Student: The target is 2-iminobutanoate/2-iminopropanoate deaminase from Alphaproteobacteria: MTNIYRNPENSYSLRSVEVPTDSRMLFISGQTATDKDGNTPSDPDIQADIVYKKIIESLDQAGMTKEDLVKTNVYITDPKYTPSVYKAGQKYNPNSKQAGTLVYVKALASPEVFIEIEAIAAKK

The starting binder is an antibody Fv: VH: QITLKESGPTLVKPTQTLTLTCTFSGFSVSTKGLSPSWIRQPPGKALEWLALIYYDDDKRNNPSLKSRLTVTKDTSKNQVVLTMTNMDPVDTATYYCARSVGYLGFDYWGQGTLVTVSS VL: DIQMTQSPSSLSTSVGDRVTITCRASQGIFNILAWYQQKPGKAPKLLIYEGSNLQSGVASRFSGSGSGTDFTFTISSLQPEDVATYFCQQYMDTVMTFGQGTKLEIK

Co-folded model of the target and the binder:
């Protein structure tokens, strides 16, 4: 039995995703656009793009794809960054079928970071 | 009670600059997450989004109108102001202000003001 | 820009009938679409946001469905007060765009 997806009327975010007991789980830490040198792009479109790329890379390392995502949590510091998240989401995961949360937070780890996304994936 | 009201001239000659003011009641233009917009509707035609200003004065303009648009905010008067240069008869429309909070669509609109551009 | 195409452009039907209006986006917009009602000489009124969520104070006969590029707006049983123009709007992109509208009349 593969994942059970519920509430198909909302293809962006589902009410729930149920994972079978015999699945392997991947927990992806919150990703930001900060590079190894501590630099973060000032353009929120570029930040969102980098964040999604890092999530895809984490999936690839585990032998998974975007189709294996079951939960994402999106943290942004201002509603005005919401279009950047959706634009990148349409590019990297246009047929997303996961449970999702998007919240506005007072701050992330540094003032240059506008967007952070953590995720959970599961595959049989 | 939340209300928005447009004010400004109803008749403008070609090449003149239009200035419209939207006055907000029942909430502050400084509300976090707020993005007031200007939207116009030519008679019998589709709505066209013009510009928005965020609560922190960040701005976005419709690129189809290039640099003709300036949007500003006056927090002390709880107002948003649209300036549109080089008016032309094709700019004849009803001009609305509207608000969105938290990226949920335009939940409140002003009554609109018809601006006619003619000689 | 993301272009929004509505169908039909006008519709004439009877009180009590089910009304269906469609809206197609030129690219994927997830469910980030709103539906508005506009009566002659009045400002638009938000009916539905996020594709299917009914705005507070809006009658339950109005509904929306769809995601991606294809969206549907439905009035389950047309009432006389529903005579208006209805249009969709995408707000996924900062450059927000509107459908050309569907004029609804009672025959």
């Amino acid at each position: 039995m593969t994942n059970i997806y519920r509430n198909p009327e909302n293809s962006y975010s589902l009410r729930s995703v149920e994972v079978p007991t015999d699945s392997r789980m991947l927990f992806i830490s919150g990703q930001t656009a900060t590079d190894k040198d501590g630099n973060t792009p000032s353009d929120p479109d570029i930040q969102a793009d980098i964040v999604y790329k890092k999530i895809i890379e984490s999936l690839d390392q585990a032998g998974m794809t975007k189709e294996d995502l079951v939960k994402t949590n999106v943290y942004i510091t201002d509603p005005k960054y919401t279009p950047s998240v959706y634009k990148a989401g349409q590019k990297y995961n246009p047929n997303s079928k996961q449970a999702g949360t998007l919240v506005y937070v007072k701050a992330l780890a540094s003032p240059e970071v506008f967007i952070e996304i953590e995720a959970i994936a599961a595959k049989k | 009670q939340i209300t928005l009201k447009e004010s400004g001239p109803t008749l403008v000659k070609p090449t003149q600059t239009l200035t419209l003011t939207c006055t907000f009641s029942g909430f502050s233009v400084s509300t976090k997450g707020l993005s007031p917009s200007w939207i116009r509707q030519p008679p019998g035609k589709a709505l066209e989004w013009l510009a928005l200003i965020y609560y922190d004065d960040d701005k976005r303009n419709n690129p189809s109108l290039k640099s003709r648009l300036t949007v500003t905010k006056d927090t002390s008067k709880n107002q948003v102001v649209l300036t549109m240069t080089n008016m032309d008869p094709v700019d004849t429309a009803t001009y609305y202000c509207a608000r969105s909070v938290g990226y949920l669509g335009f939940d409140y609109w002003g009554q609109g003001t018809l601006v006619t551009v003619s000689s | 820009d993301i272009q929004m195409t509505q169908s039909p452009s006008s519709l004439s039907t009877s009180v009590g009938d089910r009304v269906t209006i469609t809206c197609r986006a030129s690219q994927g917009i997830f469910n980030i679409l709103a539906w508005y009602q506009q009566k002659p000489g009045k400002a638009p009124k938000l009916l539905i946001y996020e594709g299917s969520n009914l705005q507070s104070g809006v009658a339950s006969r109005f509904s929306g469905s769809g995601s991606g590029t294809d969206f549907t707006f439905t009035i389950s049983s047309l009432q006389p007060e529903d005579v208006a123009t209805y249009f969709c709007q995408q707000y996924m992109d900062t450059v927000m765009t509107f459908g050309q509208g569907t004029k609804l009349e009672i025959k």

How does it sit on the target?

Tutor: Every structure and outcome here is predicted, and nothing is measured. HC and LC mark the binder's heavy and light chains, each numbered sequentially.

There are two main patches. In CDR-H2, HC D56 and D58 form salt bridges with target K80, HC Y54 rests against that lysine, and HC Y55 hydrogen-bonds to target D78. Further along the helix, HC Y103 and LC F30, I32 and M92 gather around target Y86.

Student: In CDR-H1, HC G33 grazes target P79, while in CDR-L1, LC F30 lies against target Y12, Y86, G89 and Q90. What is the expected outcome of HC G33P with LC F30R?

Tutor: Probably much weaker binding than the start, with no reliable pose. Proline restricts the backbone and arginine puts charge into an aromatic contact, so either could be responsible.

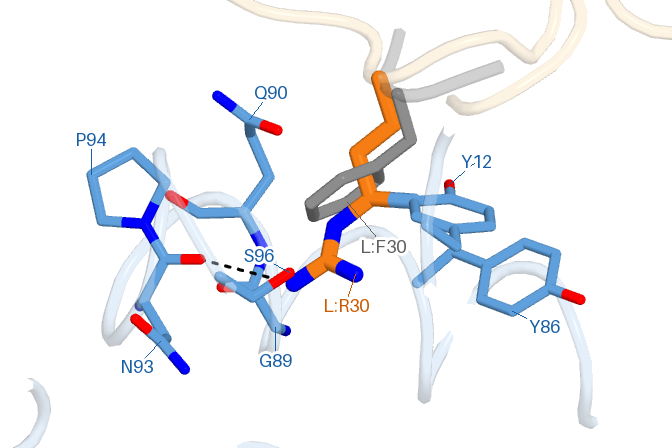
LC F30R is shown near target Y12, Y86 and Q90, with the old side chain gray, the new one orange and target residues blue. The close-ups each come from a single predicted structure, whose polar contacts are dashed; the discussion ignores those that don't recur across predictions.

Student: LC G28 brushes target Q90, and LC M92 in CDR-L3 leans on target Y86. Any binding benefit from LC G28T with M92F?

Tutor: None, the pair is predicted to be a large liability, and its placement is uncertain. A rigid ring may not fit where methionine bends, or the loop may need glycine's freedom.

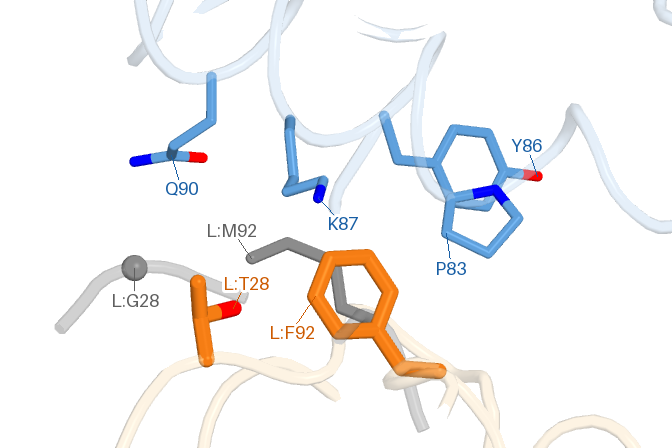
LC M92F and G28T are shown with target P83, Y86, K87 and Q90.

Student: Take HC Y54F, beside target K80, with LC G28M near target Q90 and LC F30I at the target's Y12 and Y86. Is that affinity-enhancing or affinity-reducing?

Tutor: Expected to be strongly reducing, with no trustworthy contacts to inspect. The mutant loses a hydroxyl, a glycine and a flat ring together, and I can't separate their costs.

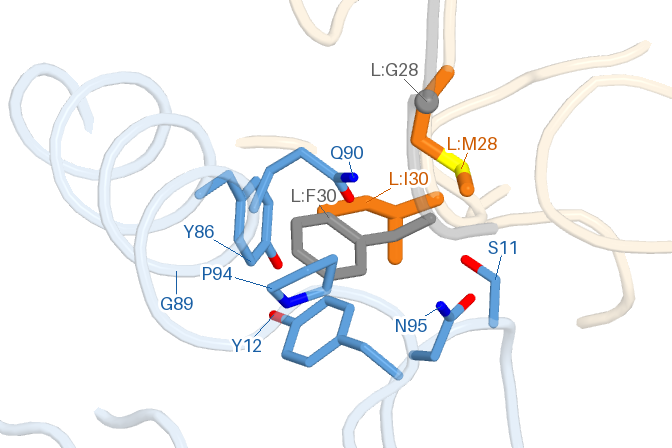
LC F30I and G28M appear beside target Y12, Y86, Q90 and P94.

Student: HC Y54 meets target K80, HC G102 in CDR-H3 skims target Y104, and LC N31 just reaches target N10 and Y12. Should HC Y54E and G102M with LC N31K be avoided?

Tutor: Yes, predicted binding drops sharply, and no clear pose emerges. Glutamate could in principle pair with lysine, but lost ring packing or extra bulk at the other sites may outweigh that.

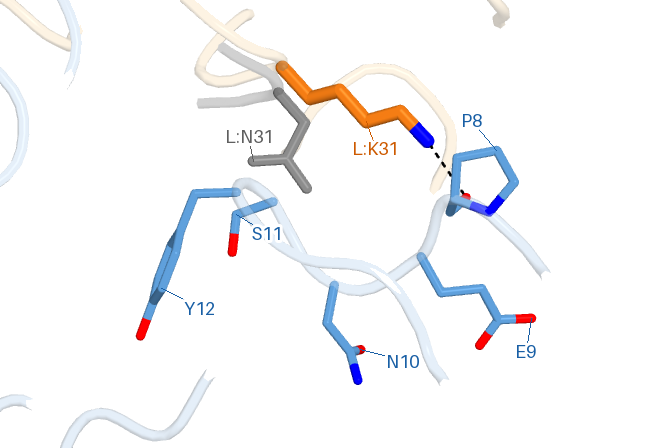
LC N31K is drawn with target N10, S11 and Y12.

Student: What should I expect from HC Y54W with LC F30D, changing the rings that touch target K80 and Y86 respectively?

Tutor: Probably diminished binding, though less severely than with the previous mutants. The pose is unresolved, but aspartate would be costly to bury and tryptophan may crowd its neighbors.

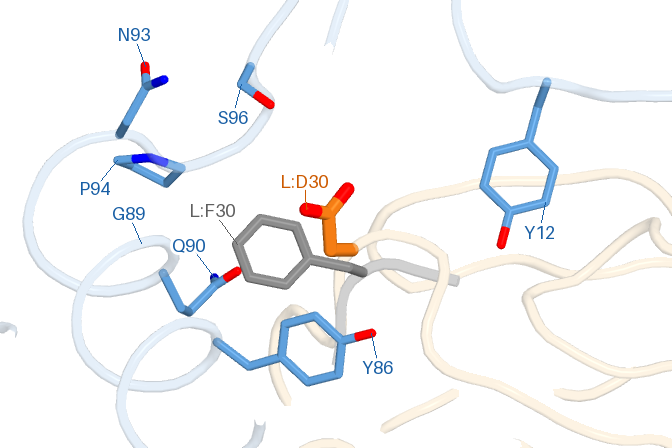
LC F30D is shown among target Y12, Y86, G89 and Q90.

Student: HC G33 hardly contacts target P79, whereas LC I32 presses on target Y86. Any benefit from HC G33S with LC I32N?

Tutor: None, modelled binding is far worse, without a dependable pose. Polar asparagine may cover the tyrosine ring poorly, although the serine could also contribute.

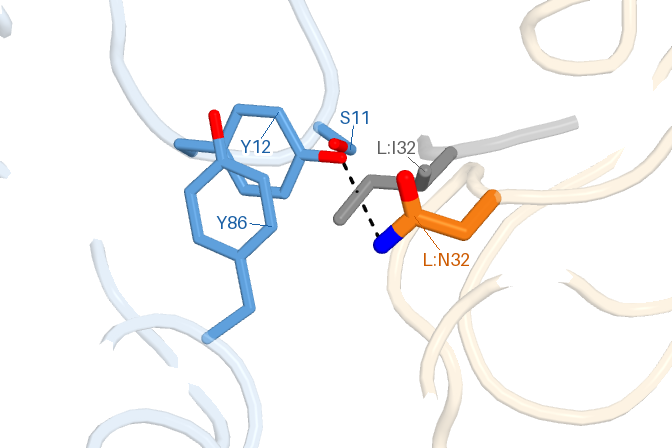
LC I32N appears with target S11, Y12 and Y86.

Student: HC Y103 in CDR-H3 covers target T82, P83 and Y86, and LC F30 shares that last contact. Would HC Y103L with LC F30V enhance or reduce affinity?

Tutor: It is expected to reduce it greatly, and no convincing complex results. Two broad rings become smaller branched groups, which plausibly leaves the helix poorly covered.

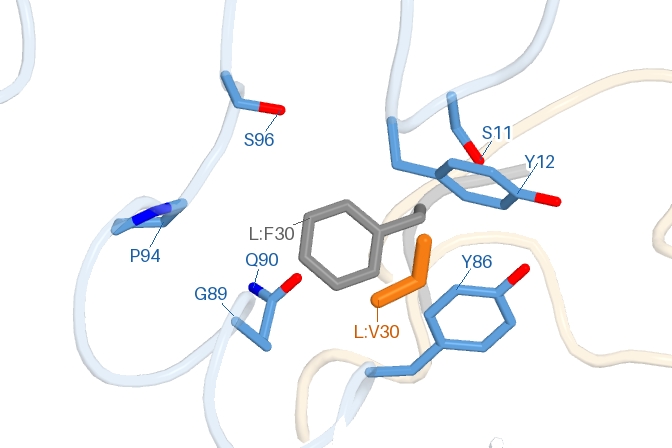
LC F30V is drawn beside target Y12, Y86, G89 and Q90.

Student: LC F30 and I32 both contact target Y86, and LC T94 lightly touches target P83. Should LC F30W, I32F and T94L be avoided?

Tutor: As a set, yes: computed binding falls steeply, and the binder has no settled position. All three side chains grow, so crowding is a reasonable guess.

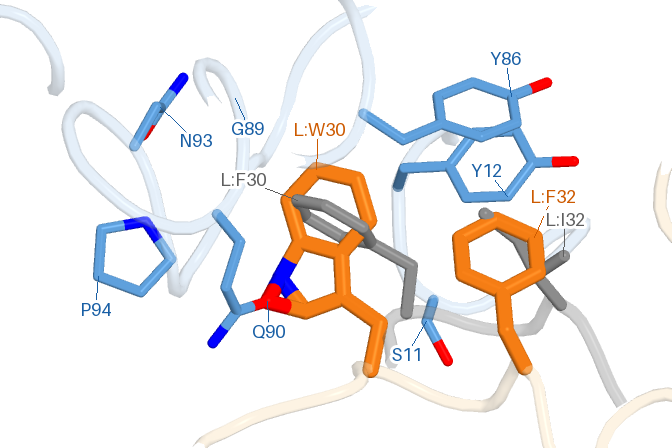
LC F30W and I32F are shown with target S11, Y12, Y86 and Q90.

Student: HC K32 in CDR-H1 grazes target T77, and HC Y103 lies across target T82, P83 and Y86. What is the expected outcome of HC K32Y with Y103F?

Tutor: Probably improved binding, and this mutant replaces the start as the running best. HC Y32 now rests on target P79, while HC F103 keeps all three helix contacts, suggesting that they need no hydroxyl. Elsewhere, LC D93 gains a salt bridge with target K87. Aromatic rings sit well on proline, which may explain some of the gain, but neither mutation is tested alone.

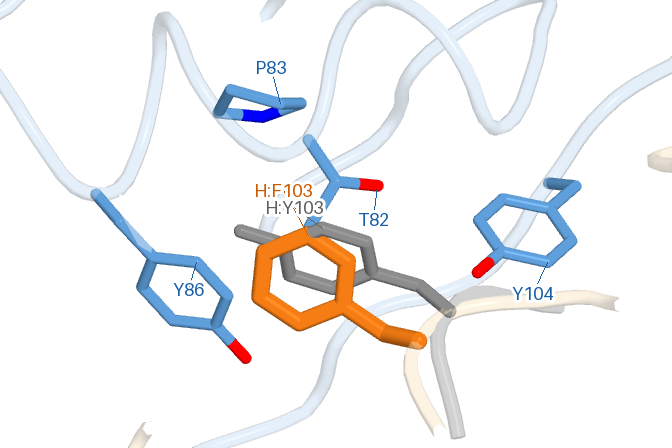
HC Y103F appears with target T82, P83, Y86 and Y104.

Student: In this running best, HC D56 pairs with target K80 but lies near the like-charged target D78. LC I29 brushes target Q90, and LC N31 hydrogen-bonds to target S11. Any benefit from HC D56Y with LC I29N and N31L?

Tutor: None, it is a major predicted liability, with no credible pose. Relieving the repulsion also sacrifices a salt bridge, and leucine's side chain cannot hydrogen-bond, so the losses may dominate.

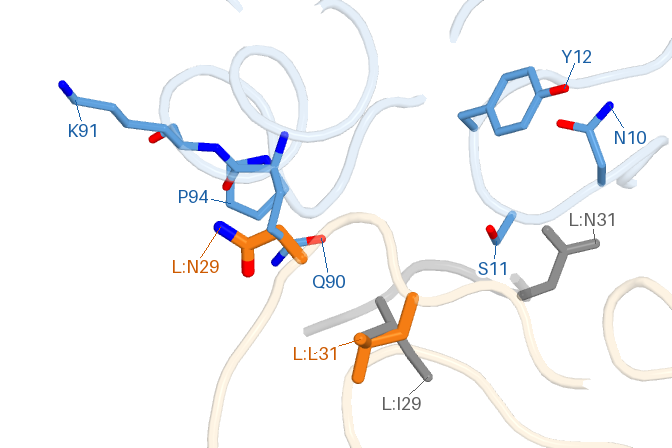
LC N31L and I29N are overlaid on the earlier design's pose, near target N10, S11, Y12 and Q90.

Student: HC Y54 flanks target K80, and HC Y55 hydrogen-bonds to target D78. LC F30 now reaches target S11 and P94 as well as its original partners. Are HC Y54D and Y55R with LC F30S enhancing or reducing?

Tutor: Expected to be heavily reducing, and the placement is unreliable. The new charges look complementary on paper, but probably cannot repay the removal of three packing rings.

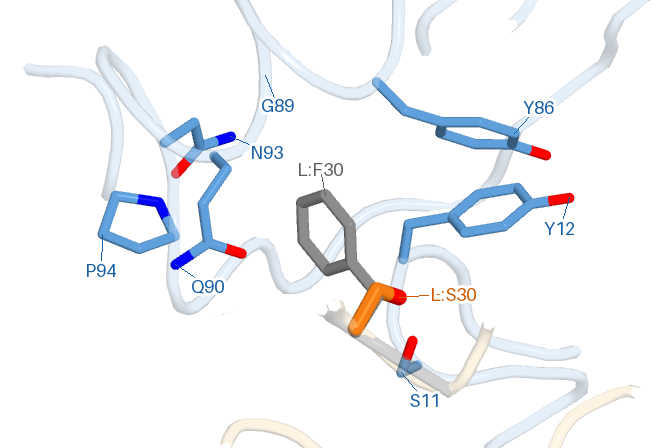
LC F30S is overlaid on the earlier design's pose, beside target S11, Y12, Y86 and P94.

Student: HC D56 and D58 both form salt bridges with target K80. Should HC D56R with D58Q be avoided?

Tutor: Yes, predicted binding falls far below the running best, leaving no firm pose. Arginine might suit target D78, but target K80 loses both acidic partners and gains a positive neighbor, which is the likely problem.

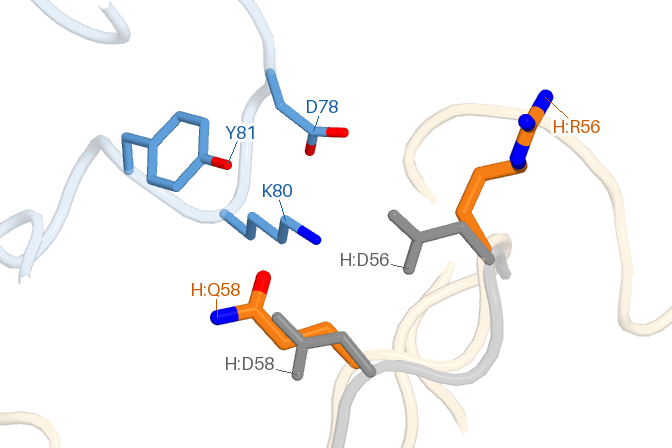
HC D56R and D58Q are overlaid on the earlier design's pose, with target D78, K80 and Y81.

Student: HC P36 in CDR-H1 and LC L33 in CDR-L1 make no lasting target contact. What do you expect from HC P36V with LC L33V?

Tutor: Probably stronger binding, so both join the running best. Neither valine steadily touches the target, so contacts don't explain the gain. They might alter how the loops are supported.

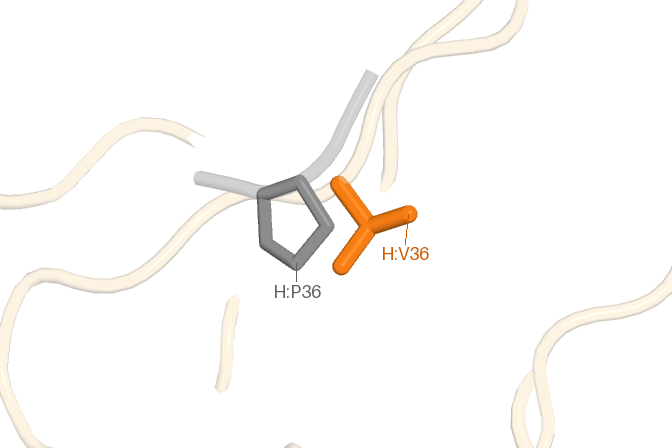
HC P36V is shown with no target residue close enough to draw.

Student: HC L104 and F106 in CDR-H3 and LC V95 in CDR-L3 also lack steady target contacts. Any benefit from HC L104S and F106L with LC V95H?

Tutor: Yes, a predicted benefit, and all three are kept. The new residues make no consistent contact either, but LC M92 and D93 now pack against target K87. A subtle loop adjustment is possible, though no single mutation can take the credit.

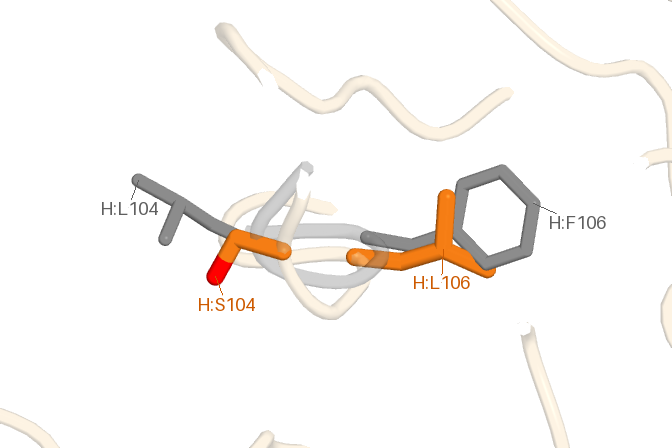
HC L104S and F106L are shown with no target residue near enough to include.

Student: Which design is best overall?

Tutor: The one carrying HC K32Y, P36V, Y103F, L104S and F106L with LC L33V and V95H. It is predicted to bind far better than the start, with a confidently modelled interface: VH: QITLKESGPTLVKPTQTLTLTCTFSGFSVSTYGLSVSWIRQPPGKALEWLALIYYDDDKRNNPSLKSRLTVTKDTSKNQVVLTMTNMDPVDTATYYCARSVGFSGLDYWGQGTLVTVSS VL: DIQMTQSPSSLSTSVGDRVTITCRASQGIFNIVAWYQQKPGKAPKLLIYEGSNLQSGVASRFSGSGSGTDFTFTISSLQPEDVATYFCQQYMDTHMTFGQGTKLEIK

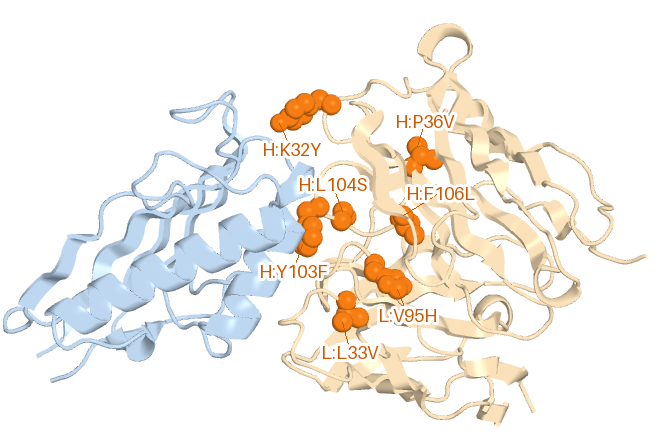
The final complex shows the target in pale blue, the binder in pale orange and the side chains changed from the start as orange spheres.

Student: So what does this target want from a binder?

Tutor: The predictions favor acids at HC 56 and 58 for target K80, with tyrosines at HC 32, 54 and 55 against target P79, K80 and D78 respectively. Around target Y86 they favor a fitted nonpolar cluster of HC F103 and LC F30, I32 and M92, with LC D93 nearby to pair with target K87. Loop residues outside the interface can matter too.

They discourage removing the acidic pair, trading contact rings for small or charged groups, and adding bulk around target Y86. Every mutant that replaces LC F30 or HC Y54 fares worse, though always with other mutations present, so keeping both is the cautious choice.